Nanobody edits against a Cupriavidus DUF4398 protein

The target was a DUF4398 domain-containing protein from Cupriavidus. Its sequence was: MAATLPPGPAPAPEPPPLATMAPPVPAPAPPAKPAKPVVQVDPMEAKIDELLRKAKGHVAKGQYDKAIATGESVLAIDAGNRAAKTLISNAKSRQMEALRSNTSLE

The site lay mostly on helices in the C-terminal half of the target. The binder was a nanobody (VHH) with this starting sequence: QVQLVESGGGSVQAGGSLRLSCAASGTTSTLDVMGWFRQAPGKEREGVAALDLSSGSTYYADSVKGRFTVSLDNAKNTVYLQMNSLKPEDTALYYCAAAILPPRDFGSEKEYAYWGQGTQVTVSA

Folding the sequences together gives this model.
């Protein structure tokens, strides 16, 4: 049963854990982006953040179909987005629970 | 995206204390909860503590209540786990995790979208 880690998938980041002892020592920002304290907001990151906030709102209102669709829009922009994947999975799970409690048309 | 970096692990004798830190960076405004999990050799990973970033509410596993305290430094987007009265049973790899939805169960790993690489805590008898 070793393969059934219920951990958030894959574990922590793909446990190549050792390789990553590399957390970067210290310098996470510099190589990929300017390391200045002032955050440079990538317009794409801003769009993803907006969509995630909308999807979270849909979940809070029980609008699971809308949450899932909104999360998939994030994946269309960034296919590896972990927050969107987790949100979609959780929304589907919550949707199934709601259907079992008895449906309203949603 | 969010990156989580843990620090503060190490070795200590039973009865001692350690403080772990988890610094979050990136698009952290979407996070609702940050928490700590641990995995001892040969065991499943388990939830240890969590903090709701907006309300400040804290949650603890029964095995650590009264000994561990989770807290937040808003200015640094850093969550701490103060571990007191450590026991050999607390020996584990400790992970920071973050959720973008309020977890239905703070110890359920599938509720957390982001994970750090882990920091080792070793408590000798």
């Amino acid at each position: 049963m070793a393969a059934t880690l219920p951990p958030g998938p894959a574990p922590a980041p793909e446990p190549p854990p050792l390789a990553t002892m590399a957390p970067p020592v210290p310098a996470p920002a510099p190589p990929a982006k300017p390391a200045k304290p002032v955050v440079q907001v990538d317009p794409m990151e801003a769009k993803i953040d907006e969509l995630l906030r909308k999807a979270k709102g849909h979940v809070a209102k029980g609008q699971y179909d809308k949450a899932i669709a909104t999360g998939e829009s994030v994946l269309a922009i960034d296919a590896g987005n972990r927050a969107a994947k987790t949100l979609i999975s959780n929304a589907k799970s919550r949707q199934m629970e709601a259907l079992r409690s008895n449906t309203s048309l949603e | 995206q969010v990156q989580l970096v843990e620090s503060g692990g190490g070795s200590v004798q039973a009865g001692g204390s350690l403080r772990l830190s988890c610094a979050a960076s990136g698009t952290t405004s979407t996070l609702d909860v940050m928490g700590w999990f641990r995995q001892a050799p040969g065991k499943e990973r388990e939830g240890v503590a969590a903090l709701d970033l907006s309300s400040g509410s804290t949650y603890y596993a029964d095995s650590v209540k009264g000994r561990f305290t989770v807290s937040l430094d808003n200015a640094k987007n850093t969550v701490y786990l103060q571990m007191n009265s450590l026991k050999p049973e607390d020996t584990a790899l400790y992970y920071c995790a973050a959720a973008i939805l309020p977890p239905r169960d703070f110890g359920s790993e599938k509720e957390y979208a982001y994970w750090g690489q882990g920091t080792q805590v070793t408590v000798s008898a």

The helical part of the site spanned target residues E45 to V59 and R82 to R94, mixing charged and polar side chains with the nonpolar L52, V59, A83 and L87. All structures and changes in binding described here were computed predictions, not measurements. Each trial edited the best design so far, the incumbent, and was compared with it.

Trial 1 made Y114→F in CDR3, where the tyrosine rested against target A83. The variant ranked about level with the incumbent and was not kept. F114 still met A83, although in a different pose, which suggested that the hydroxyl contributed little.

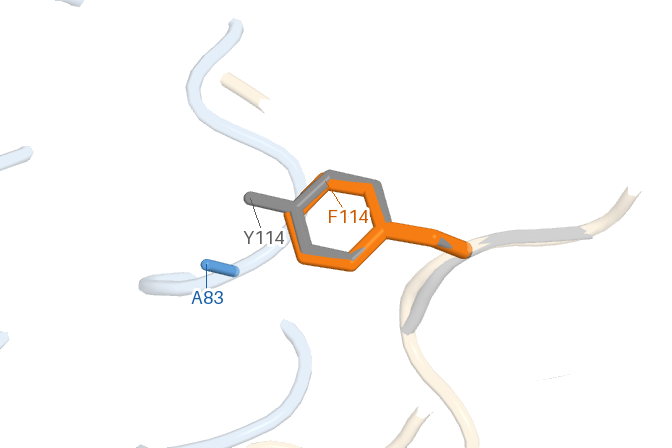
Y114→F near target A83, with the old binder laid onto the new pose; close-ups show the old side chain in gray, the new one in orange and target residues in blue. Throughout, dashed lines are the polar contacts of just the one model drawn; some don't hold up in repeat predictions, and the text doesn't count them.

Trial 2 made R104→D in CDR3. The arginine hydrogen-bonded to target S93 and lay against target R94, close to a like charge. The edit was a predicted loss. The variant could not be placed reliably, so no contacts explained why an apparently complementary charge did not help.

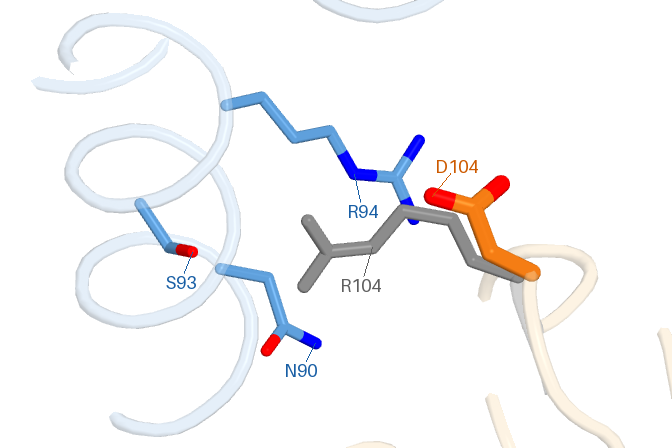
R104→D with target N90, S93 and R94, the variant laid onto the incumbent's pose.

Trial 3 combined E109→F + Y114→V in CDR3. E109 had no consistent target contact, while Y114 touched target A83. The pair scored far below the incumbent and gave no dependable pose. Losing the aromatic ring at 114 may have mattered, but neither edit was tested alone.

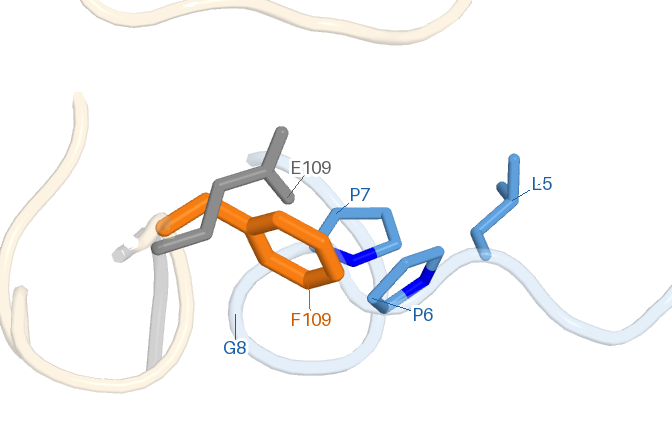
E109→F with target L5, P6, P7 and G8, the variant laid onto the incumbent's pose.

Trial 4 made S29→L + Y114→K, replacing a CDR1 hydrogen bond partner of target R53 and the ring on target A83. This was predicted to weaken binding. The pose was uncertain, and the cost could have come from either position or both.

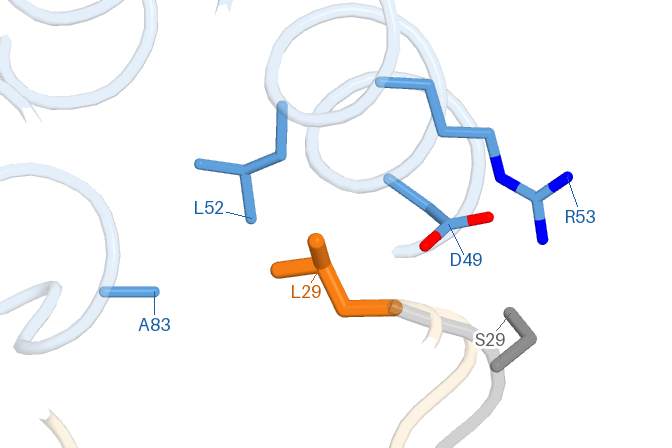
S29→L with target D49, L52, R53 and A83, the variant laid onto the incumbent's pose.

Trial 5 made A113→L in CDR3, where the alanine sat against target T86. The variant ranked lower. No reliable pose emerged; one possibility was that leucine needed more room than the helix surface allowed.

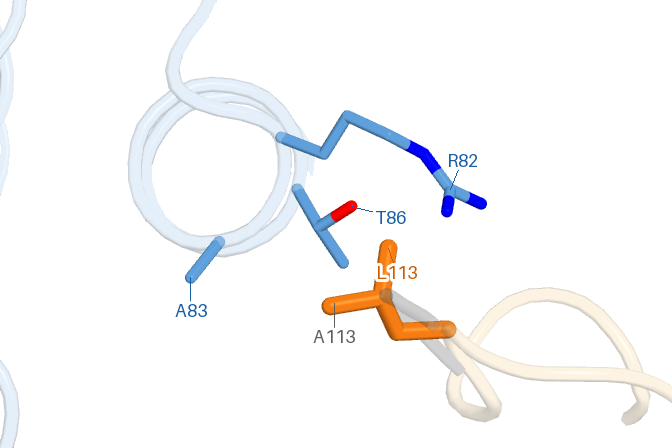
A113→L with target R82, A83 and T86.

Trial 6 made E111→D, shortening a CDR3 side chain that formed a salt bridge with target R94. The result was a predicted gain, and the variant became the incumbent. The nanobody took a different pose, in which D111 lacked the salt bridge and only grazed target T86 and N90. These contacts did not explain the gain, which may have come from the overall rearrangement.

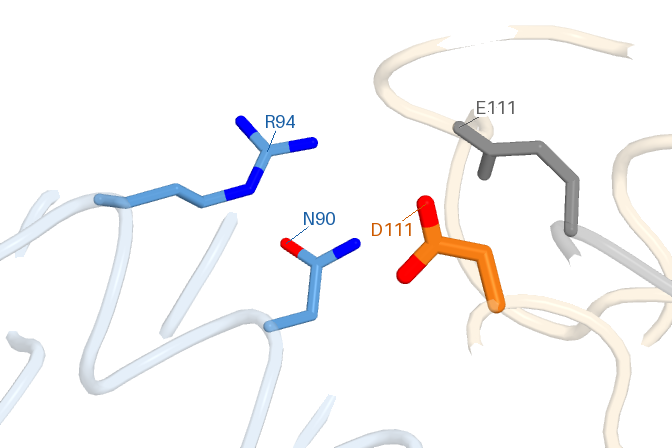
E111→D with target N90 and R94.

Trial 7 made T27→H + I100→W. T27 in CDR1 touched target D49, while I100 in CDR3 lay against target A83 and L87 and had a backbone hydrogen bond with target K56. The variant was expected to be a much weaker binder. It had no trustworthy pose. Tryptophan may have been too bulky here, though its effect could not be separated from that of the histidine.

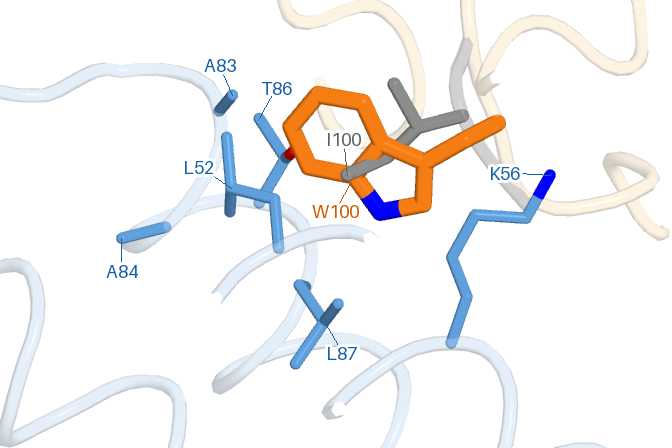
I100→W with target L52, K56, A83, A84, T86 and L87, the variant laid onto the incumbent's pose.

Trial 8 made L101→M in CDR3, where the leucine nestled against target V59, L87 and N90. The predicted loss was large. Methionine reached the same residues, but the pose moved and binder Y114 lost contact with target A83. The branched shape of leucine probably seated the loop in a way that a flexible, unbranched chain did not.

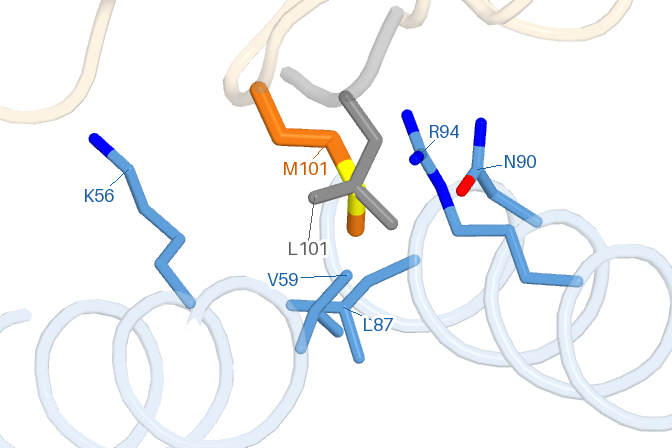
L101→M with target K56, V59, L87, N90 and R94.

Trial 9 made R104→D again, now in the incumbent carrying D111, where the arginine leaned on target S93. It ranked far lower. In a shifted pose, D104 only brushed target R94 and formed no salt bridge. A short carboxylate is costly to strip of water, and here it seemed to receive little in return.

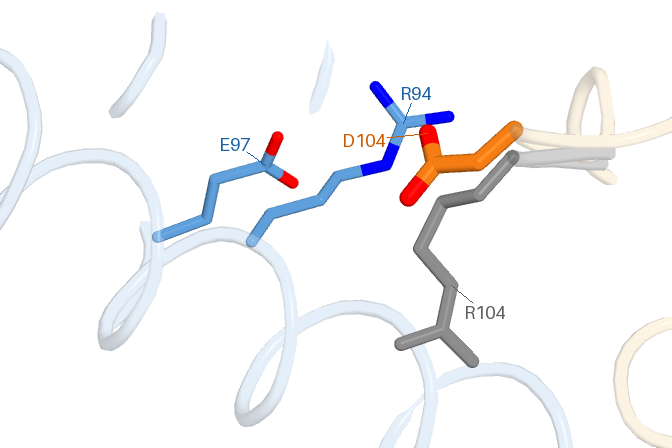
R104→D with target R94 and E97, the old binder laid onto the new pose.

Trial 10 made R104→I, replacing the same arginine on target S93. This scored above the incumbent and was carried forward with D111. The pose changed, and I104 lay against both S93 and R94 of the target. Isoleucine probably suited the nonpolar stem of R94 without bringing a second positive charge near it. Together with the aspartate trials, this suggested that packing mattered more here than an opposite charge.

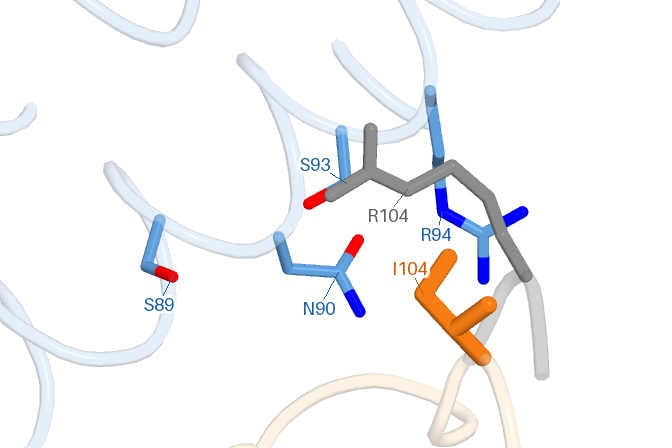
R104→I with target S89, N90, S93 and R94.

Trial 11 made T30→L + D32→S in CDR1. Both old residues engaged target K56, T30 through a backbone hydrogen bond and D32 through a salt bridge. The pair was predicted to strengthen binding, and both edits joined the incumbent. L30 kept the backbone bond and added packing against target D49, L52 and R53, whereas S32 hardly reached K56. As the pose adjusted, binder T27 gained a hydrogen bond to D49, and binder I100 settled against L52 and K56, giving up its backbone bond to K56 and its contact with target L87. Binder A113 also left target R82. The added leucine packing plausibly outweighed the lost salt bridge, but this trial alone could not divide the credit.

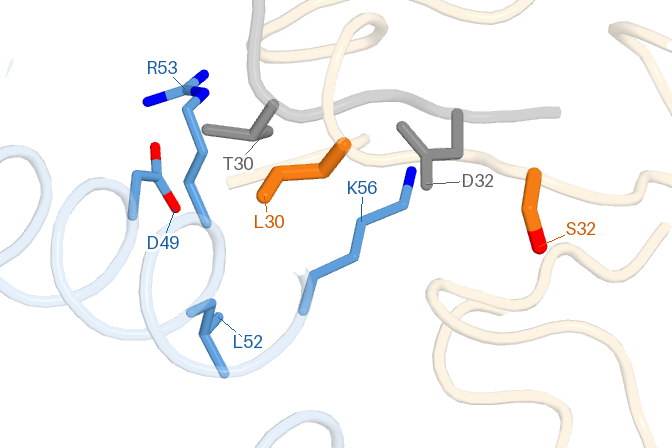
T30→L + D32→S with target D49, L52, R53 and K56.

Trial 12 made I100→P, where the isoleucine now rested on target L52 and K56. A predicted loss followed. P100 had a backbone hydrogen bond with K56 and touched target A83 instead of L52. The pose moved, with binder A113 regaining target R82 and binder L30 losing target D49. The rigid proline may have drawn the binder away from its packing around L52.

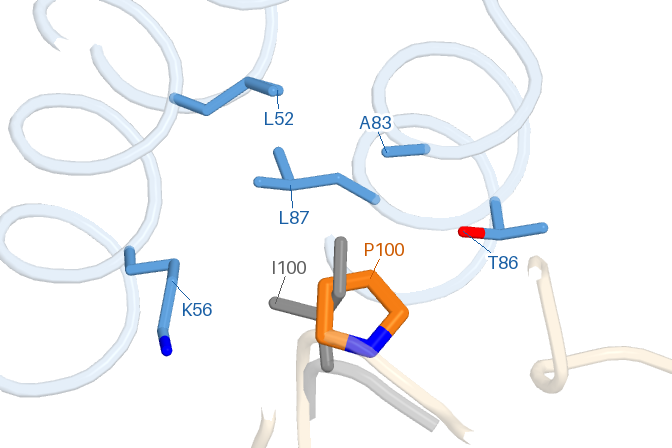
I100→P with target L52, K56, A83, T86 and L87.

Trial 13 made S32→G, removing a side chain in only marginal contact with target K56. The ranking was essentially unchanged, and S32 stayed. The pose shifted, but glycine was just as marginal at K56, so the serine side chain appeared to add little.

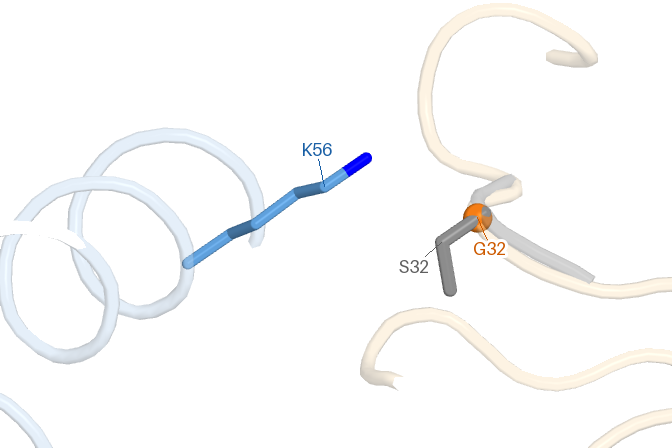
S32→G with target K56.

Trial 14 made L30→S. The leucine covered target D49, L52 and R53 and had a backbone hydrogen bond with target K56. The edit was predicted to weaken binding greatly. S30 retained only the backbone bond, the pose moved, and binder T27 lost its hydrogen bond to D49. This isolated the value of the leucine side chain and pointed to it as the likely source of the gain in trial 11.

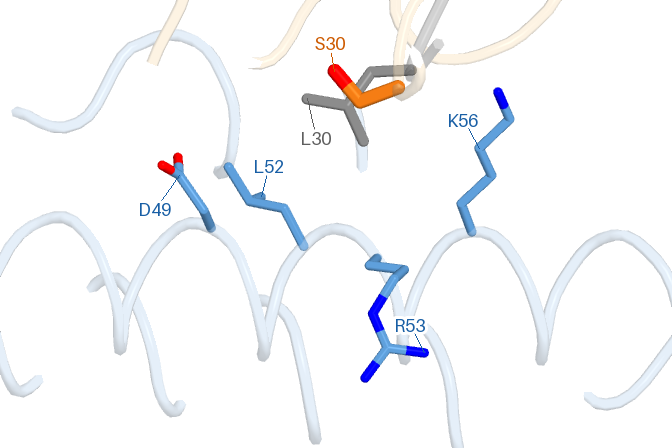
L30→S with target D49, L52, R53 and K56.

Trial 15 made I100→P + D111→G. I100 contacted target L52 and K56, and D111 by now lay against target N90 and hydrogen-bonded to it. The variant scored below the incumbent. In a shifted pose, P100 again touched target A83 and had the backbone bond with K56, while G111 merely skimmed target T86. Proline alone had already given a predicted loss, so any cost of losing the N90 bond remained unclear.

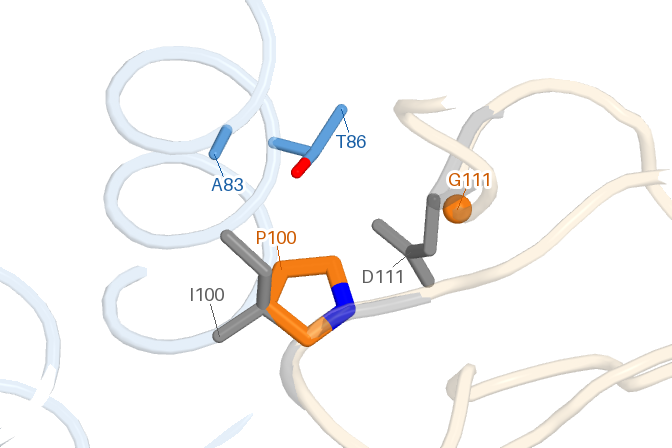
I100→P + D111→G with target A83 and T86, the old binder laid onto the new pose.

Trial 16 made L101→R, where the leucine sat among target K56, V59, L87 and N90. The variant ranked far lower and could not be placed with confidence. A long, positive side chain was probably a poor match for a partly nonpolar patch next to K56. As with methionine, the shape of leucine was also lost.

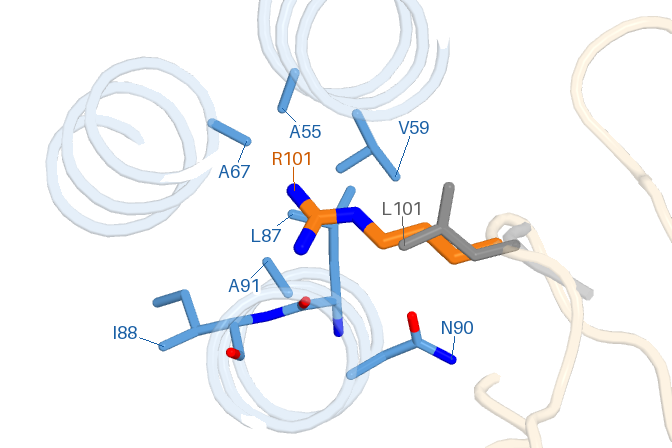
L101→R with target A55, V59, A67, L87, I88, N90 and A91, the variant laid onto the incumbent's pose.

The best design was the incumbent from trial 11, carrying T30→L + D32→S + R104→I + E111→D. It ranked far higher than the starting nanobody, and its interface was predicted with confidence. Its sequence was: QVQLVESGGGSVQAGGSLRLSCAASGTTSLLSVMGWFRQAPGKEREGVAALDLSSGSTYYADSVKGRFTVSLDNAKNTVYLQMNSLKPEDTALYYCAAAILPPIDFGSEKDYAYWGQGTQVTVSA

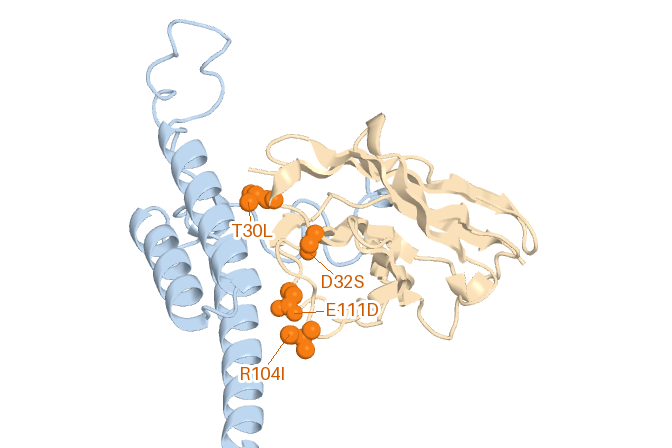
The whole final complex, with the target in pale blue, the binder in pale orange and the side chains that differ from the start as orange spheres.

Against this target, the predictions favored branched, nonpolar side chains on the helices: binder L30 on target D49, L52 and R53; binder L101 among target K56, V59, L87 and N90; and binder I104 on target S93 and R94. Isoleucine was also preferred to proline at binder position 100, beside target L52 and K56. Hydrogen bonds surrounded this packing, from binder Q1 and T27 to target D49, from binder L30 to target K56, from binder P102 to target N90 and R94, and from binder D111 to target N90, although their separate contributions were not tested. In the binder, aspartate ranked above glutamate at 111 and alanine above leucine at 113, while tyrosine or phenylalanine served at 114 and serine or glycine at 32.

The predictions disfavored serine at binder position 30, proline at 100, methionine or arginine at 101, and aspartate at 104. Tryptophan at 100 and nonaromatic residues at 114 were suspect, but appeared only in paired edits. Neither starting salt bridge survived in the best design, so even around the target's lysine and arginines, the predictions favored well-fitted nonpolar packing over simple charge pairing.